User: The target is the BRICHOS domain of human leukocyte cell-derived chemotaxin 1.

Target sequence: GSGAEEAIAVNDFQNGITGIRFAGGEKCYIKAQVKARIPEVGAVTKQSISSKLEGKIMPVKYEENSLIWVAVDQPVKDNSFLSSKVLELCGDLPIFWL

Starting minibinder: NIELVLDEIINLLGKISEPAREIGYLLKEEISKAKSPKEKVDVFSFFLQYIANFKEISGYEEYDEVYDILLELVKEYQ

The predicted pose of the binder on its target:
């Protein structure tokens, strides 16, 4: 079964991208991270905490079917902008922008 | 009392998952290391951005509650 299985997410804070993969799914999804209206985070704090959270696998409740309506139809052609952690998450799967 | 607020965040995140609860513990740890209001604002702001990203994609209502708490903490320490 797909869509009912656990999905996981991984962050690339340097490039501001989150990757999402559904267990048993045939697609990998990427999304630009939200820019909250908040004070600029100091570089030392950002780097320190990012290093602890980079690549942390987080569960996602969404069903894959809910993403079909918002995902770009064509897969990313050039994935060289993605971090190693997001690429590792996606594996050989085609990658779609949300 | 900041410690009570941090414990509430941990409790809310724990309702989602153990990985989410770990985010709460990291937040509390980073706040305990912060030596100034500016450093605390930096920590709260990072986690506010982190939670904002997850509340959009995760589907768990507890992230909305944590987001609101973090936003108030950022405002209080500015």
């Amino acid at each position: 079964g797909s869509g009912a299985e656990e999905a996981i997410a991984v962050n690339d804070f340097q490039n501001g991208i989150t990757g999402i993969r559904f267990a048993g799914g045939e697609k990998c999804y990427i999304k630009a991270q939200v820019k909250a209206r908040i004070p600029e985070v100091g570089a030392v704090t950002k780097q320190s905490i990012s290093s602890k959270l980079e690549g942390k696998i987080m569960p996602v409740k969404y069903e894959e079917n809910s993403l079909i309506w918002v995902a770009v139809d064509q897969p990313v052609k050039d994935n060289s902008f993605l971090s190693s952690k997001v690429l590792e998450l996606c594996g050989d799967l085609p990658i779609f922008w949300l | 009392n900041i410690e009570l607020v941090l414990d509430e965040i941990i409790n809310l995140l724990g309702k989602i998952s153990e990985p989410a609860r770990e985010i709460g513990y990291l937040l509390k740890e980073e706040i305990s290391k912060a030596k100034s209001p500016k450093e605390k604002v930096d920590v709260f702001s990072f986690f506010l951005q982190y939670i904002a990203n997850f509340k959009e994609i995760s589907g768990y209502e507890e992230y909305d509650e944590v987001y609101d708490i973090l936003l108030e903490l950022v405002k209080e320490y500015q």

All structures and binding verdicts here come from computed predictions of the interface, not measurements.

The first candidate puts G59L in a binder loop. What happens?

Model: G59 only grazes the target's K61 and Y62. With leucine, predicted affinity is higher. L59 rests against both residues and forms a backbone-to-backbone hydrogen bond with K61. Leucine probably adds contact surface while steadying a loop that glycine leaves flexible. G59L enters the baseline.

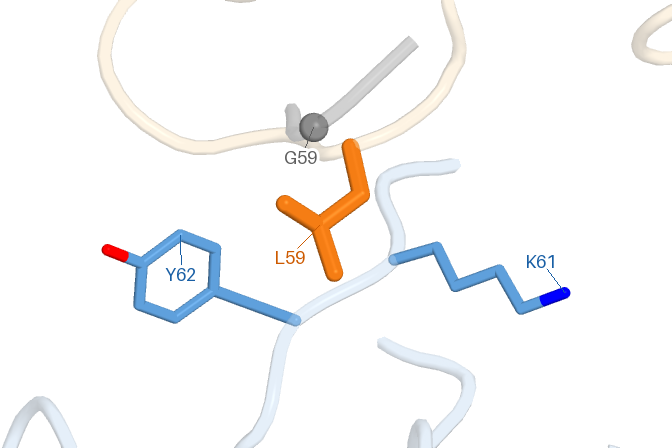
G59L beside target K61 and Y62, with the old residue gray, the new one orange and the target's residues blue. Only one of the repeated predictions is pictured each time, with dashes for its possible hydrogen bonds; the description keeps to bonds found in a majority of the models.

User: What about F54M, in the binder's third helix?

Model: F54 touches the target's A9, M58 and V60. The mutation is predicted to strengthen binding slightly, so it is carried forward. M54 keeps only the M58 contact. A flexible side chain may fit more comfortably, but the contacts do not explain the gain.

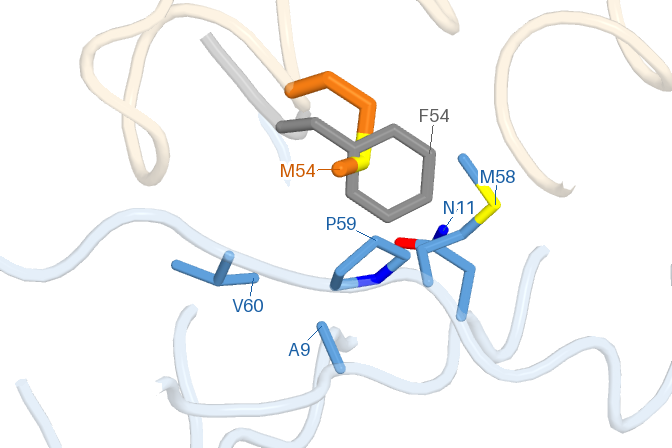
F54M with target A9, M58 and V60.

User: And Q49Y, on the same helix?

Model: Q49 hydrogen-bonds to the target backbone at V34 and A36. This candidate underperforms the baseline in silico. Tyrosine lies against target F13, Q33, K35 and A36 and hydrogen-bonds to Q33, but both backbone bonds disappear. The added surface apparently cannot replace them, and Q49 stays.

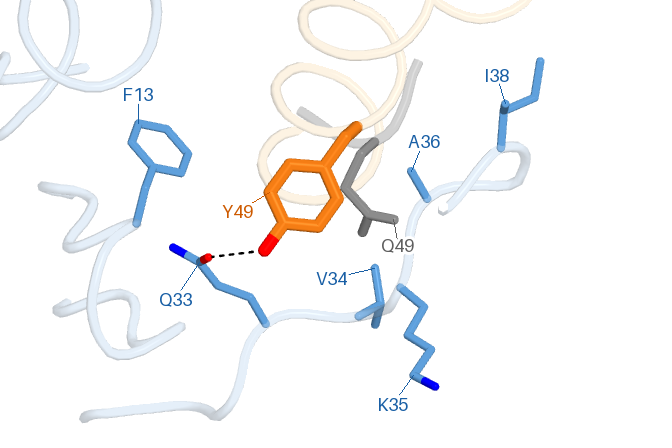
Q49Y among target F13, Q33, V34, K35 and A36.

User: How does Q49E compare?

Model: It replaces the same glutamine, bonded to target V34 and A36. Predicted affinity is about the same. E49 retains the bond to the A36 backbone and touches K35 and A36. Being shaped much like glutamine, it probably preserves enough of the original fit. The baseline keeps Q49.

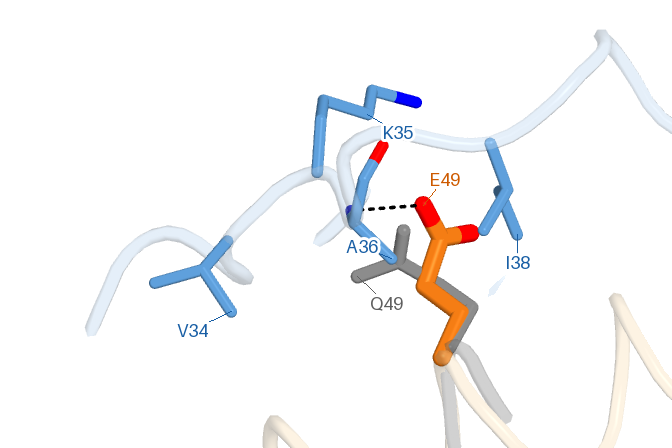
Q49E near target V34, K35 and A36.

User: What does S17D do in its binder loop?

Model: S17 sits against the target's P59. The modelled interaction is essentially unchanged. Aspartate touches the same proline, and its charge seems to find no partner, so the mutation is not adopted.

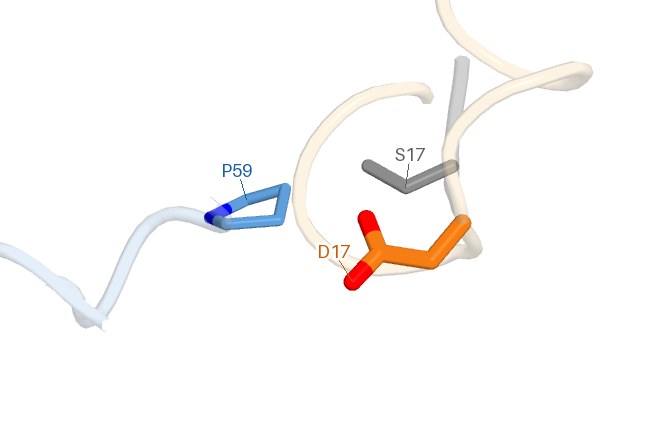
S17D next to target P59.

User: Back on the third helix, how does F46V fare?

Model: F46 nestles among the target's F13, V41, K46, I49 and L53, a largely hydrophobic patch. Predicted affinity is lower with valine. It still meets target V41, K46 and I49, but loses F13 and L53. It is probably too short to span the patch, and F46 is retained.

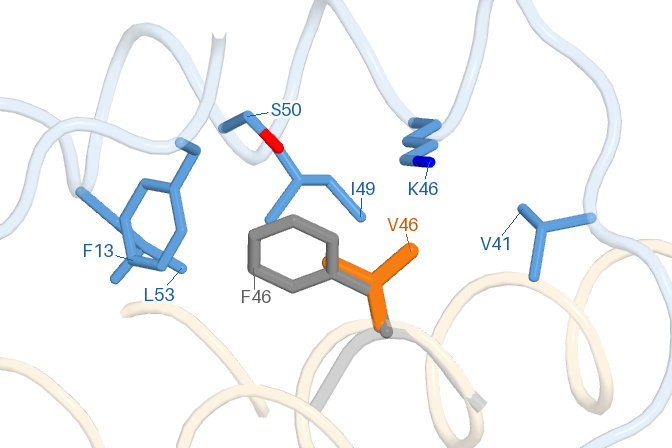
F46V among target F13, V41, K46, I49 and L53.

User: What about D42V, a turn earlier?

Model: D42 hydrogen-bonds to the backbone of target G42 and touches T45. The modelled interaction gets weaker. Valine instead meets target I38, P39 and V41, while binder F46 loses touch with target F13. A nonpolar side chain cannot make the bond to G42, which likely outweighs the new contacts. D42 stays.

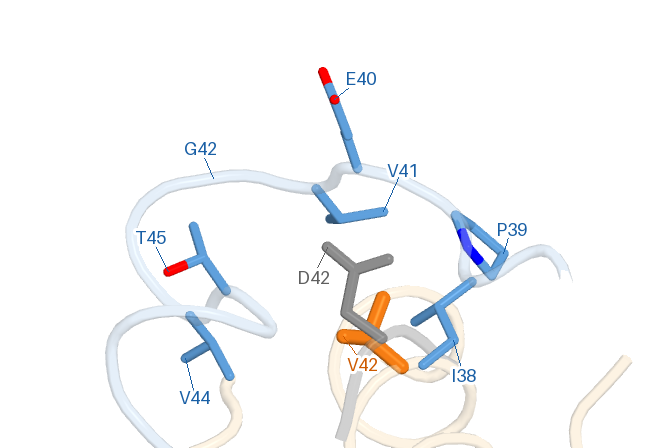
D42V with target I38, P39, V41, G42 and T45.

User: And D42E?

Model: The starting point is again aspartate, engaging target G42 and T45. This candidate probably underperforms in silico, and is set aside. Glutamate touches T45 and hydrogen-bonds to it, but gives up the G42 backbone. Since the charge is the same, aspartate's shorter reach may be what suits this spot.

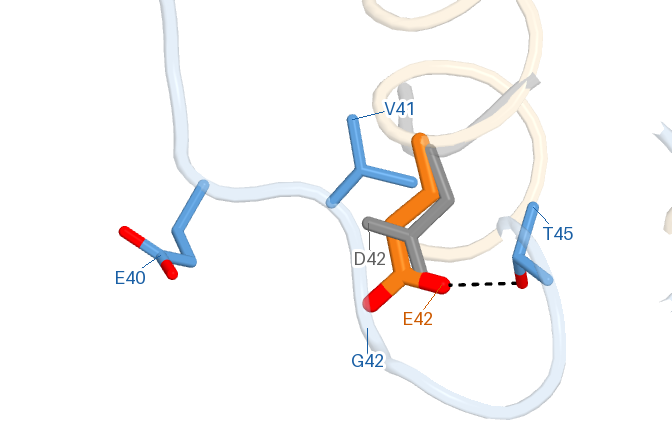
D42E near target G42 and T45.

User: What happens with Q49H?

Model: The baseline's glutamine still bonds to the target backbone at V34 and A36. Histidine is predicted to weaken binding. It touches target F13 and hydrogen-bonds to Q33, losing both backbone bonds as tyrosine does. Together with the glutamate result, this suggests that some hold on that backbone matters. Q49 remains.

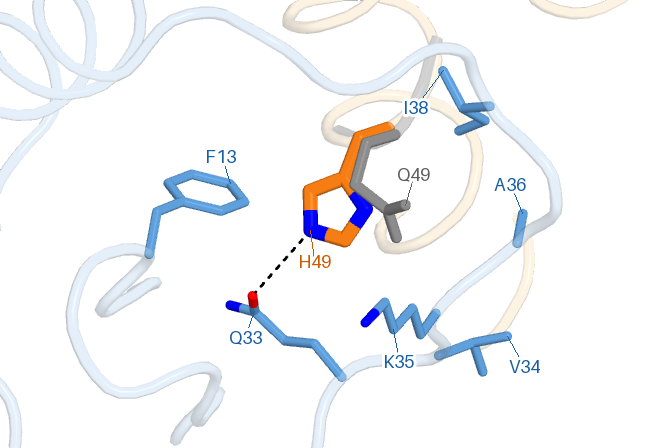
Q49H with target F13, Q33, V34 and A36.

User: How about S17L?

Model: Serine's partner is target P59. This candidate performs about level with the baseline in silico and is not kept. Leucine touches the same proline. With both a charged and a hydrophobic replacement making little difference, the position appears tolerant.

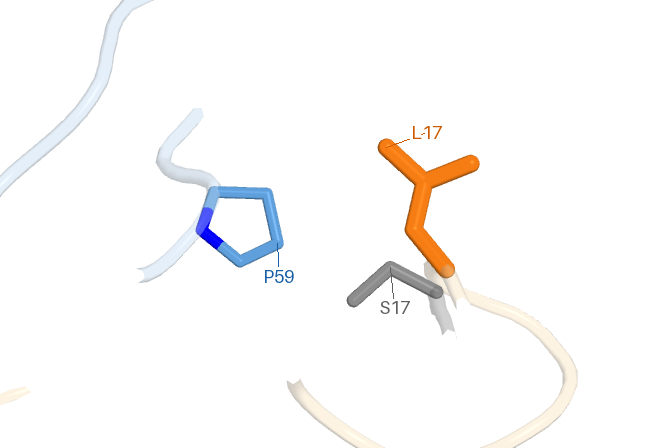
S17L beside target P59.

User: What does L48S do in the third helix?

Model: L48 leans on the target's I38. The candidate outperforms the baseline in silico and takes its place. Serine still touches I38, and binder D42 gains a hydrogen bond to target T45. A smaller side chain may let the helix settle more favorably, though that would be an indirect effect.

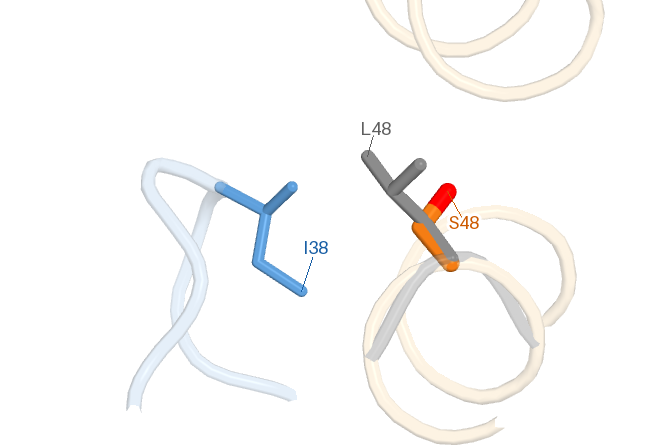
L48S next to target I38.

User: And E56Y, near that helix's end?

Model: E56 forms a salt bridge with target K31 and touches V34. With tyrosine, the modelled interaction gets weaker. The V34 contact survives, but the salt bridge goes, as does binder I57's contact with K31. Losing the charge pair is the likely cost, so E56 stays.

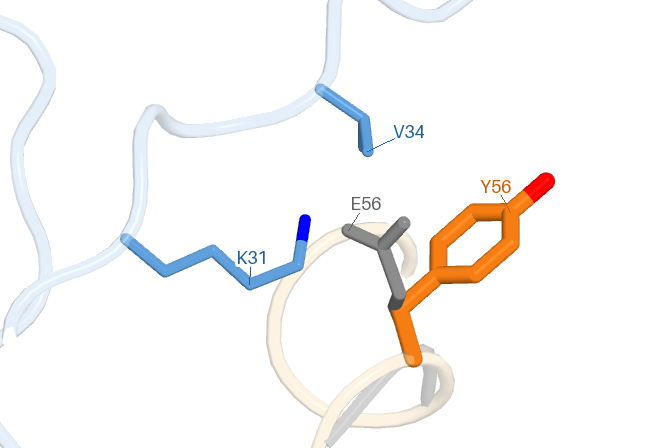
E56Y with target K31 and V34.

User: How does F46I fare?

Model: F46 spans target F13, V41, K46, I49 and L53. Predicted affinity is far lower, and the baseline stands. Isoleucine picks up target T45 but, like valine, loses F13 and L53. Binder D42 also loses its hydrogen bonds to target G42 and T45. The branched side chain probably fails to cover the patch and disturbs the neighboring polar anchor too.

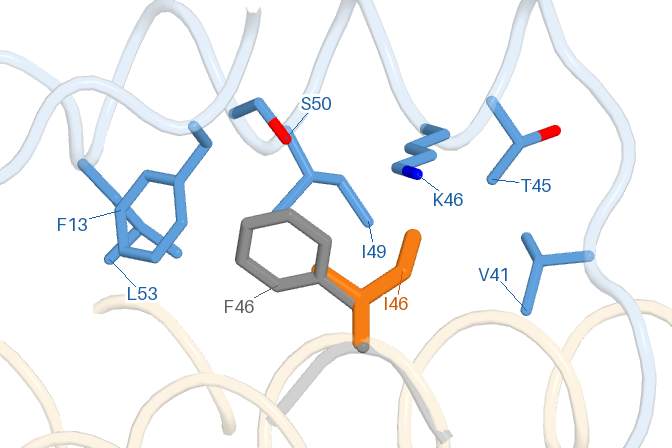
F46I among target F13, V41, T45, K46, I49 and L53.

User: What about S58Q, in the loop after the third helix?

Model: S58 touches target V60 and hydrogen-bonds to the K61 backbone. The mutation is predicted to weaken binding greatly. Glutamine still meets V60, but bonds to the backbone of target P59 instead. Farther away, binder I23 loses target M58, and binder E56 loses target V34. The longer side chain may shift the loop and unsettle the wider fit. S58 is kept.

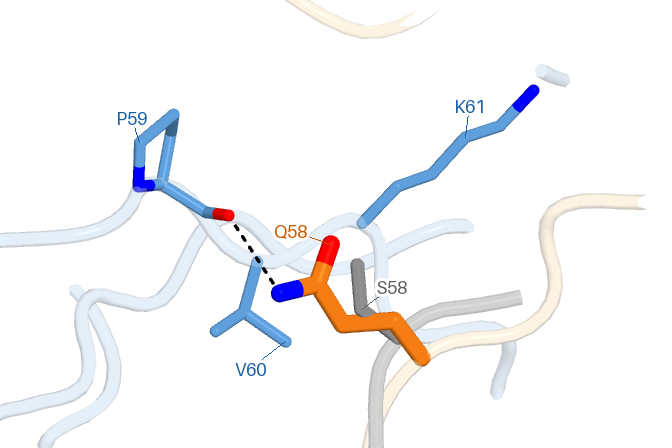
S58Q beside target P59, V60 and K61.

User: Which design comes out best overall?

Model: The baseline carrying G59L, F54M and L48S. It far outperforms the starting design in silico, and its interface is predicted with confidence.

Final sequence: NIELVLDEIINLLGKISEPAREIGYLLKEEISKAKSPKEKVDVFSFFSQYIANMKEISLYEEYDEVYDILLELVKEYQ

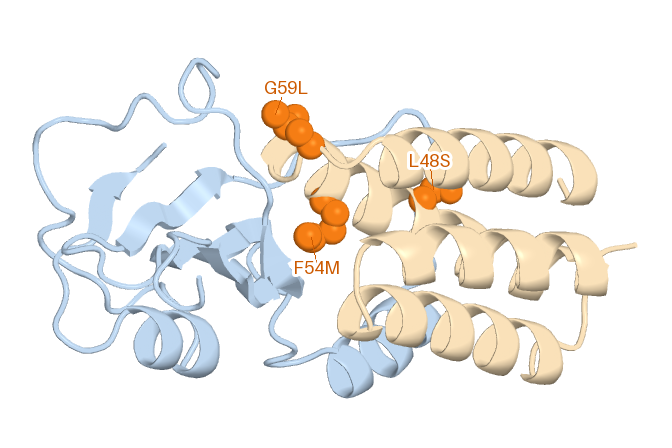
The final complex, with the target pale blue, the binder pale orange and the side chains from L48S, F54M and G59L as orange spheres.

User: What does this target want from a binder?

Model: The predictions favor an interface carried by the binder's third helix and the following loop. Position 46 calls for a large hydrophobic side chain, with phenylalanine reaching target F13 and L53. Around it, polar groups of suitable length meet the target backbone: binder D42 at G42, Q49 at V34 and A36, and S58 at K61. An acidic residue at binder position 56 pairs with target K31.

They also favor leucine at binder position 59 against target Y62, a small serine at 48 and, slightly, methionine at 54. Position 17 tolerates both replacements tried, and 49 accepts glutamate.

The mutations to avoid, by these predictions, are valine or isoleucine at 46, aromatic rings at 49, valine and probably glutamate at 42, tyrosine in place of the charge at 56, and the longer glutamine at 58.